A binder for this site on a fungal Fe2OG dioxygenase domain-containing protein faces a mixed chemical problem. Much of the surface is loop, where greasy side chains that favor burial lie among positive charges and backbone groups that need water or a polar partner.

Target sequence: MNLADFRIPGLPSTFYYIPNFITASEESSILQKIPSQRWISLSKRRLQAIPSTLLKGTTLLAAPLPPYLVNPVIDRFSDLGVFDATPHRKPNHVLVNEYLAGQGIMPHEDGAAYAPVVATISLGGSLCLEITAKERGSTIEREGAMGGESQEREATGDEEEVARPANWRILQEPRSLLVTTDAAYVSTLHGISEIEIDEGLSAETVANWELLGDESVFEGGVNVRQERISLTYRDVLKVSSAASKVFGGARR

Starting minibinder, 93 residues: AAELIRAVNSGNPEKGLKAFFELQRLLASFKHGNFDPSLGITREEFIQFAEAFLKHLNDKQAEFAGDEDYAEALEVISFMKDFAQEALRVLRQ

Computed backbone of the complex, before any changes:
Amino acid sequence: MNLADFRIPGLPSTFYYIPNFITASEESSILQKIPSQRWISLSKRRLQAIPSTLLKGTTLLAAPLPPYLVNPVIDRFSDLGVFDATPHRKPNHVLVNEYLAGQGIMPHEDGAAYAPVVATISLGGSLCLEITAKERGSTIEREGAMGGESQEREATGDEEEVARPANWRILQEPRSLLVTTDAAYVSTLHGISEIEIDEGLSAETVANWELLGDESVFEGGVNVRQERISLTYRDVLKVSSAASKVFGGARR
Amino acid sequence: AAELIRAVNSGNPEKGLKAFFELQRLLASFKHGNFDPSLGITREEFIQFAEAFLKHLNDKQAEFAGDEDYAEALEVISFMKDFAQEALRVLRQ
Repeated sequence: MNLADFRIPGLPSTFYYIPNFITASEESSILQKIPSQRWISLSKRRLQAIPSTLLKGTTLLAAPLPPYLVNPVIDRFSDLGVFDATPHRKPNHVLVNEYLAGQGIMPHEDGAAYAPVVATISLGGSLCLEITAKERGSTIEREGAMGGESQEREATGDEEEVARPANWRILQEPRSLLVTTDAAYVSTLHGISEIEIDEGLSAETVANWELLGDESVFEGGVNVRQERISLTYRDVLKVSSAASKVFGGARR
Repeated sequence: AAELIRAVNSGNPEKGLKAFFELQRLLASFKHGNFDPSLGITREEFIQFAEAFLKHLNDKQAEFAGDEDYAEALEVISFMKDFAQEALRVLRQ
């Protein structure tokens, strides 16, 4: 299996989508092992940072990932070469996000703490990830069908008639892998609209339609959102082993 | 709680770091309504644990103060203290 065979066509940068990257049995096993006591509630969703939150948003305390996040996933990443070009050549951090129906996250980029490779496994429900181009898209206003614009767009009330920002949707099925690399990582924003139903789904409106594991699920053009959990694997650039000095015996 | 406190003070970095992750887990459980007897620790025991953890961190901070070879360890201590201090703050309300 070669990552290049799964490239999503037509996007401004490099995204790869692999349906059924894990089995239903593996999905169930992972879901059962996510610790219920480690959830951190944000205003509109829950998350866990594994092994820990980053010191000052930049530095990972060196610790192994728990087995339920490693086997079989990280070996499969290695087989695909997902992190081969990153400093540690493997992920060292996982952000676990829970999205209930109607929950989402504003368009954003992941930032400089991470190598420019992100691998996201989706569990449970399906949803559309919204992709926008940073530079050209930021000058193009969104209207009509992109009603989500009621959120942030009004800084644009006085903007001239520019073409709408290029927006793409990536439909993330349960058990799928989405890989974002290099140019996509730095040149795009991604977000999840706060809606309960993804609508207007077709080969013309969903960038990864031809890569879907089971497009027949979406032939009615809709996806009724259900609880979705994502596992977002990253390679944090700065890693500290100094915790060993904090808990080691008194220095000599 | 006594086992967690011993882990912090054990001189074993692996046990100490696991105790820190347990502090983070317990704090998250308390702040988000999941703190119950199944965790195996009472609120009072969690206070004692957070206090002992903070004491350990303060002792190490004093040991390393002014030593540039330990500047990174001092940053880690400050980071961990934020969690122990937050735990005490919310548990004592």

All structures and binding effects here are computed, and only experiment could confirm them. Each mutant is built on the baseline, the best design so far, and compared with it.

Glutamate in place of Asp67, against the starting baseline, is predicted to be equivalent. In this binder loop, aspartate forms a salt bridge with target Arg251, while the longer glutamate finds no lasting partner. The ion pair presumably contributes little, and Asp67 stays.

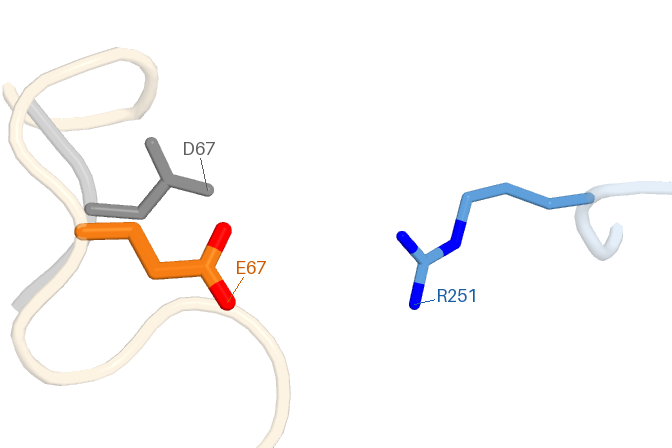
Glutamate in place of Asp67 near target Arg251, with the old side chain gray, the new one orange and target residues blue. Throughout, dashed lines are the polar contacts of just the one model drawn; the text goes by what most predictions agree on, which may be fewer bonds.

With glutamate in place of His32, the binder is expected to bind just as before. From helix 2, histidine touches target Ile40 and Ser41 and hydrogen-bonds to the Ser41 backbone. Glutamate lies against target Trp39 and Ser41 and also bonds to Ser41, apparently an even trade. His32 remains.

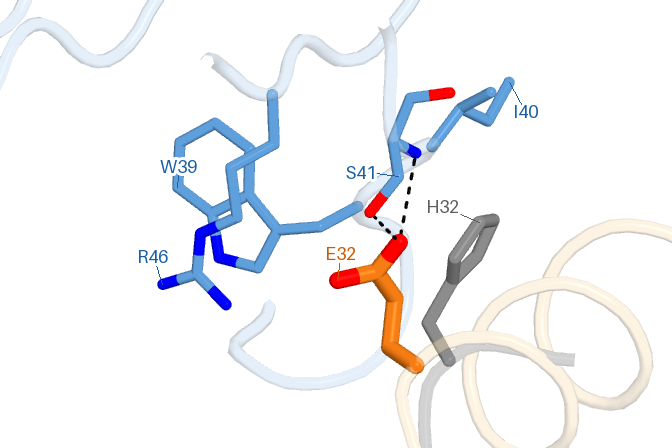
Glutamate in place of His32, with target Trp39, Ile40, Ser41 and Arg46.

The mutant with phenylalanine in place of Arg25 has a tighter predicted grip. This helix 2 position shifts from target Gln37 and Arg38 to Arg38 and Ile40. The ring plausibly helps by covering isoleucine and removing a positive charge beside another. Elsewhere, binder Leu17 and Phe21 gain contact with target Leu61, and binder Phe20 with target Leu55, although binder Gln24 and Ser29 lose hydrogen bonds and Ala28 leaves target Arg38. This mutant becomes the baseline.

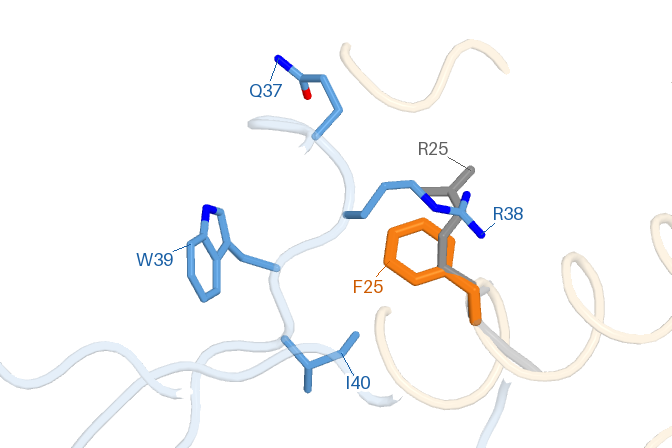
Phenylalanine in place of Arg25, with the old binder laid onto the new pose beside target Gln37, Arg38, Trp39 and Ile40.

Tryptophan in place of Asn12 is computed to bind more weakly than the baseline. Either side chain in this binder loop only grazes target Phe247, so the contacts do not explain the loss. Asn12 is retained.

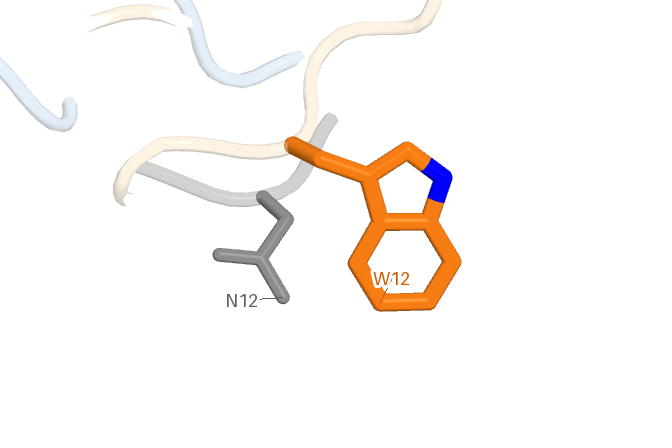
Tryptophan in place of Asn12, with no target residue close enough to draw.

With tyrosine in place of Gly16, the binder is predicted to bind far less avidly. Glycine in helix 2 scarcely reaches target Phe247. Tyrosine rests against it, but binder Phe53 loses that same ring, and binder Leu17 loses target Ala243. The added bulk probably crowds out existing packing, and glycine stays.

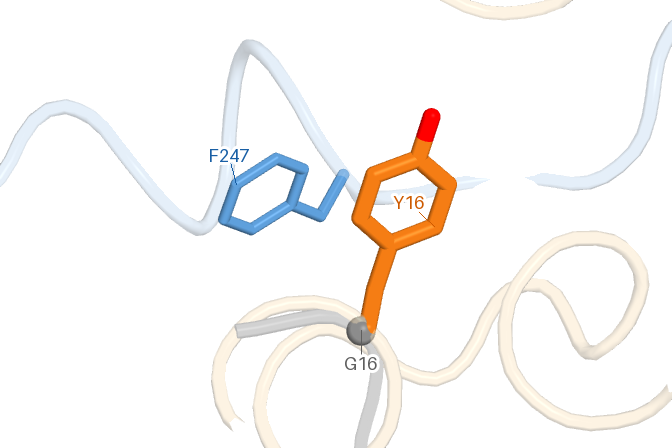
Tyrosine in place of Gly16, beside target Phe247.

Glutamine in place of Ser38 leaves the modelled grip no tighter or looser. Neither residue in this binder loop holds a steady contact, and binder Glu72 parts from target Ala242 at no evident cost. The baseline stands.

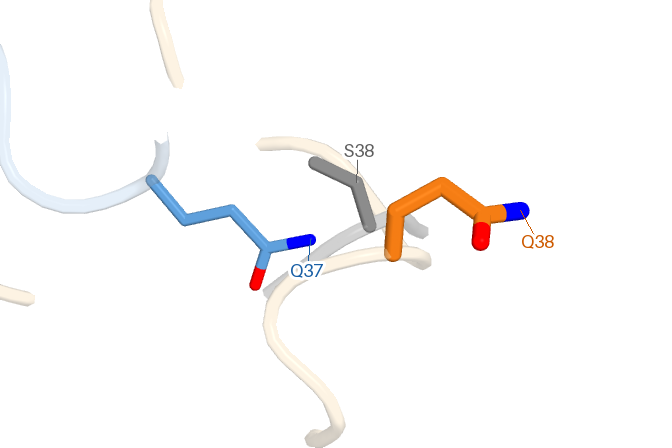
Glutamine in place of Ser38, near target Gln37.

Glutamine in place of Asn34, set against the baseline, is computed as equivalent. Both amides reach from a binder loop to touch target Ser41 and hydrogen-bond to its backbone. Glutamine adds contact with target Ile40, while binder His32 loses target Leu42. Either length seems to serve, and Asn34 is kept.

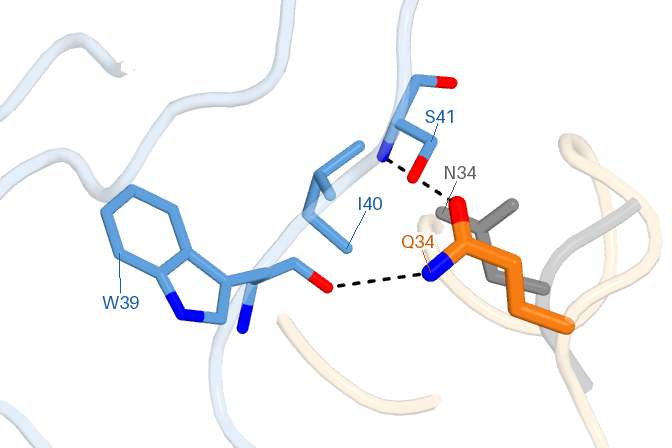
Glutamine in place of Asn34, with target Trp39, Ile40 and Ser41.

With serine in place of Asp69, predicted binding is much as before. This loop residue hydrogen-bonds to target Lys245 through its own backbone, which serine also does. That likely explains the indifference, and the substitution is not carried forward.

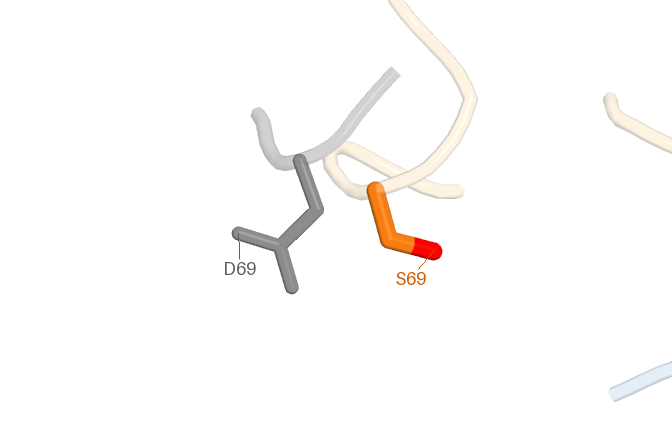
Serine in place of Asp69, with no target residue near enough to show.

The mutant with serine in place of Leu39 has about the same computed grip. The loop leucine only brushes target Gln37, so there is probably little burial to lose. Serine makes no stable contact, while binder Asp82 comes against target Lys56. Leu39 remains.

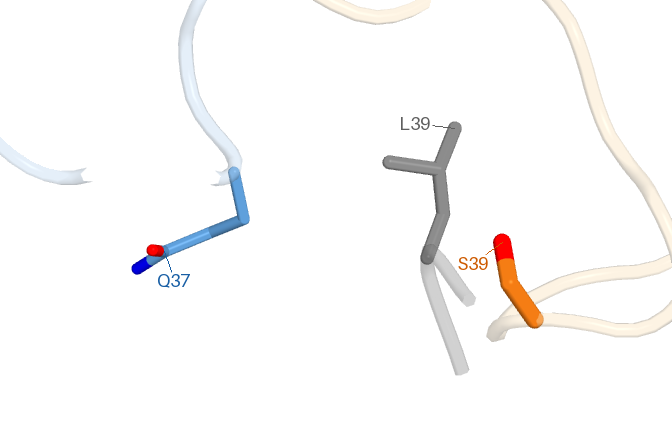
Serine in place of Leu39, near target Gln37.

Leucine in place of Phe21 is predicted to be weaker than the baseline. The helix 2 ring spans target Ser52, Leu61 and Ala63, whereas leucine reaches only Pro51. Binder Leu17 trades target Leu61 and Ala243 for Ala63, and binder Phe20 loses target Leu55. New contacts with target Gln37 evidently do not compensate. The broad ring may organize this hydrophobic cluster, and it stays.

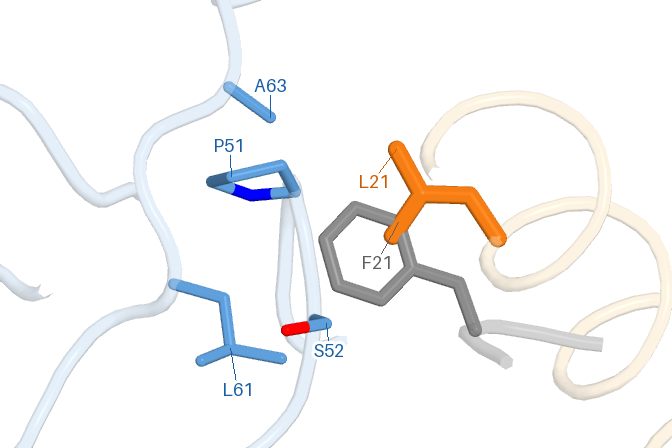
Leucine in place of Phe21, with target Pro51, Ser52, Leu61 and Ala63.

With methionine in place of Glu22, the binder is expected to bind far less avidly. The salt bridge from helix 2 to target Arg38 disappears, and methionine finds no steady partner. Binder Leu17, Phe20 and Phe21 also lose their contacts with target Leu55 or Leu61, although helix 4 gains contacts through Glu75 and Val76. This wider rearrangement may matter more than the missing ion pair. Glu22 is retained.

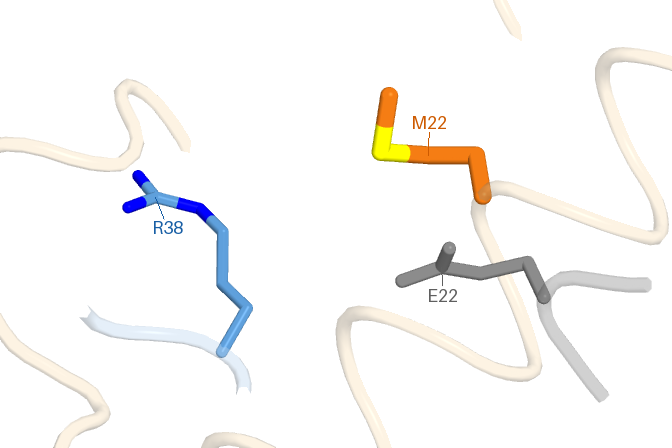
Methionine in place of Glu22, near target Arg38.

Alanine in place of Gly11 makes the predicted grip neither tighter nor looser. Both loop residues merely skim target Phe247, Gly248 and Gly249. The extra methyl group seems tolerated, though binder Pro13 loses target Gly248. The baseline is unchanged.

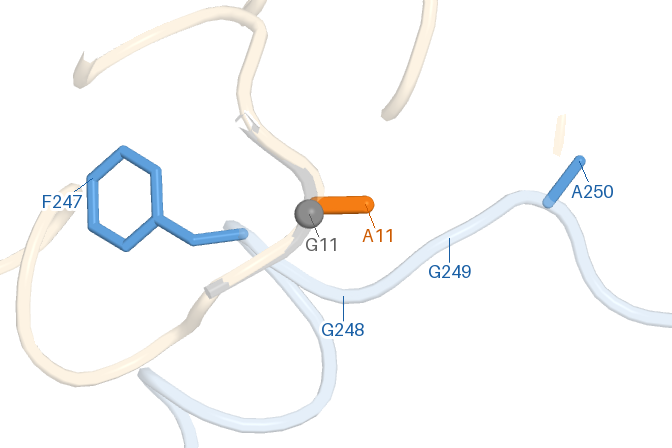
Alanine in place of Gly11, with target Phe247, Gly248, Gly249 and Ala250.

Lysine in place of Ser29 is computed to bind more strongly than the baseline. Serine in helix 2 hardly touches target Ile40, while lysine lies against it and hydrogen-bonds to the backbone of target Trp39. Lysine probably suits this spot by offering a hydrocarbon stem together with a hydrogen-bond donor. Lys29 joins the baseline.

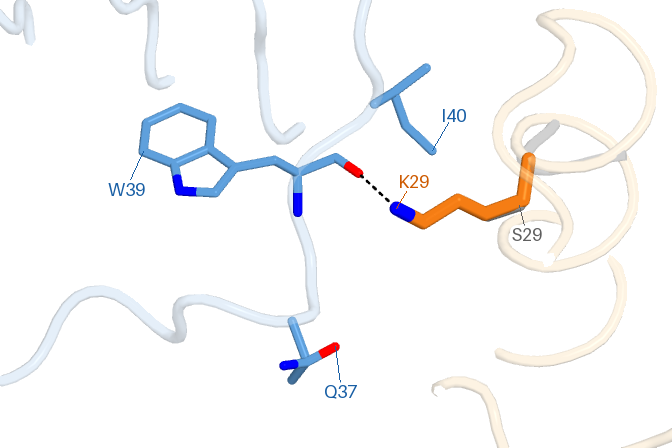
Lysine in place of Ser29, with target Gln37, Trp39 and Ile40.

With serine in place of Lys60, the binder is modelled to bind as avidly as before. From helix 3, lysine contacts target Val246 and bonds to the Gly248 backbone. Serine bonds to the Val246 backbone instead, and binder Phe64 loses target Lys245. One hydrogen bond may stand in for the other. Lys60 stays.

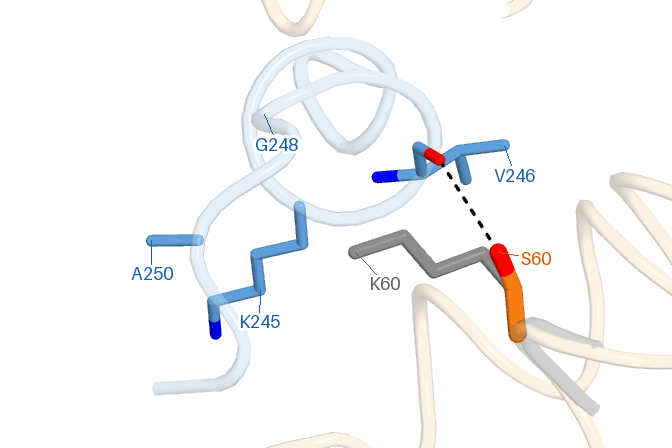
Serine in place of Lys60, with target Lys245, Val246, Gly248 and Ala250.

The mutant with glycine in place of Phe79 has a tighter computed grip. The helix 4 ring rests on target Leu55 and Lys56, which glycine only grazes. However, binder Val76 now meets target Leu55, Ser78 hydrogen-bonds to target Lys56, and Glu63 reaches target Arg251. Binder Leu17 loses target Ala243, and Gln24 loses a hydrogen bond to target Thr53. Glycine usually destabilizes helices, but removing the ring may let its neighbors settle closer. This becomes the baseline.

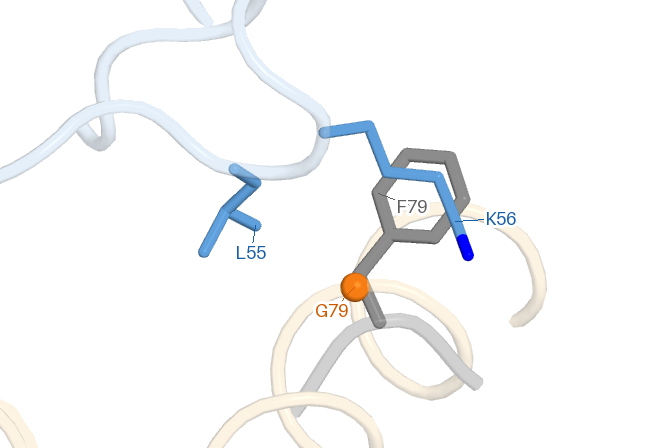
Glycine in place of Phe79, beside target Leu55 and Lys56.

Asparagine in place of His32 is predicted to match the baseline. Histidine now contacts target Ile40 and Leu42. Asparagine keeps only Ile40, and binder Glu63 slips from target Arg251. As with glutamate, the position appears tolerant of polar replacements. His32 remains.

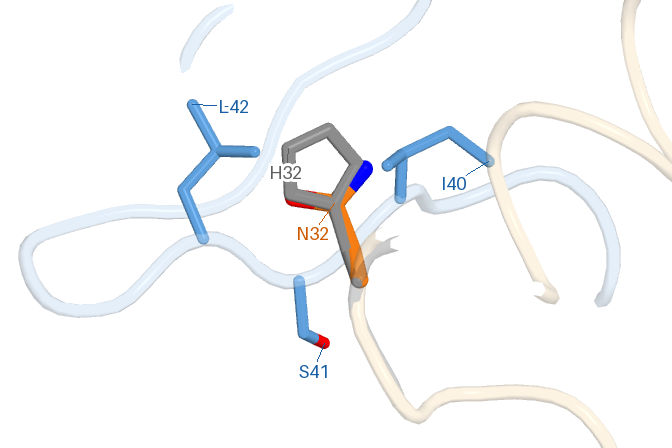
Asparagine in place of His32, with target Ile40, Ser41 and Leu42.

With arginine in place of Glu22, the binder is expected to bind about as before. Arginine has no lasting target contact, so the salt bridge to target Arg38 goes, as does the contact of binder Glu63 with target Arg251. The hydrophobic cluster survives, suggesting that the ion pair is dispensable and that methionine's penalty comes from disturbed packing. The contacts do not show why only methionine disturbs it. Glu22 stays.

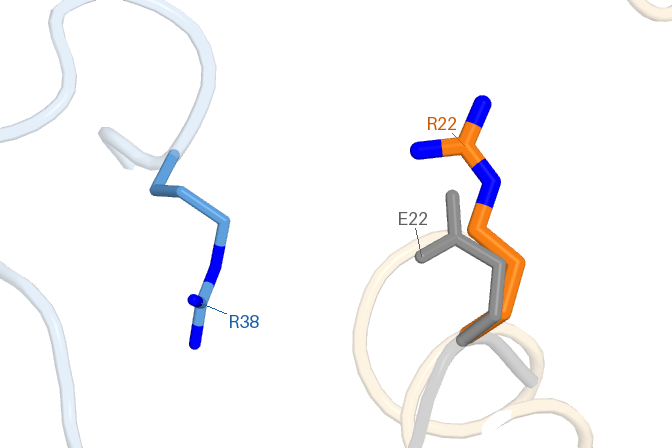
Arginine in place of Glu22, near target Arg38.

The best design overall carries Phe25, Lys29 and Gly79. It is predicted to bind far better than the start, and its interface is modelled with confidence.

Final sequence: AAELIRAVNSGNPEKGLKAFFELQFLLAKFKHGNFDPSLGITREEFIQFAEAFLKHLNDKQAEFAGDEDYAEALEVISGMKDFAQEALRVLRQ

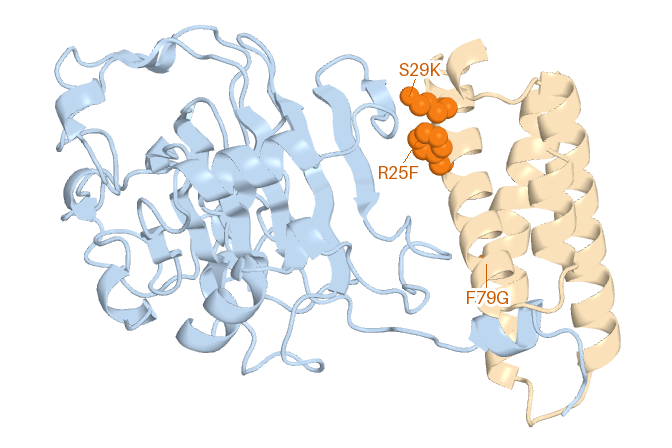
The final complex, with the target pale blue, the binder pale orange and the substituted positions 25, 29 and 79 as orange spheres.

The predictions favor a hydrophobic face on binder helix 2, with Leu17, Phe20 and an aromatic residue at 21 covering the patch around target Leu55 and Leu61. Beside target Ile40, they favor phenylalanine at 25 and a long hydrogen-bond donor at 29. On helix 4 they prefer glycine to phenylalanine at 79, with Val76 and Ser78 meeting target Leu55 and Lys56. Binder Phe53, His56 and Met80 surround target Phe247, though no mutant tests them directly.

The substitutions tried at binder positions 11, 32, 34, 38, 39, 60, 67 and 69 make little predicted difference. The predictions argue against tyrosine at 16, tryptophan at 12, leucine at 21 and methionine at 22, where either glutamate or arginine is accepted. Above all, they favor side chains that leave the packing around target Leu55, Leu61 and Phe247 in place.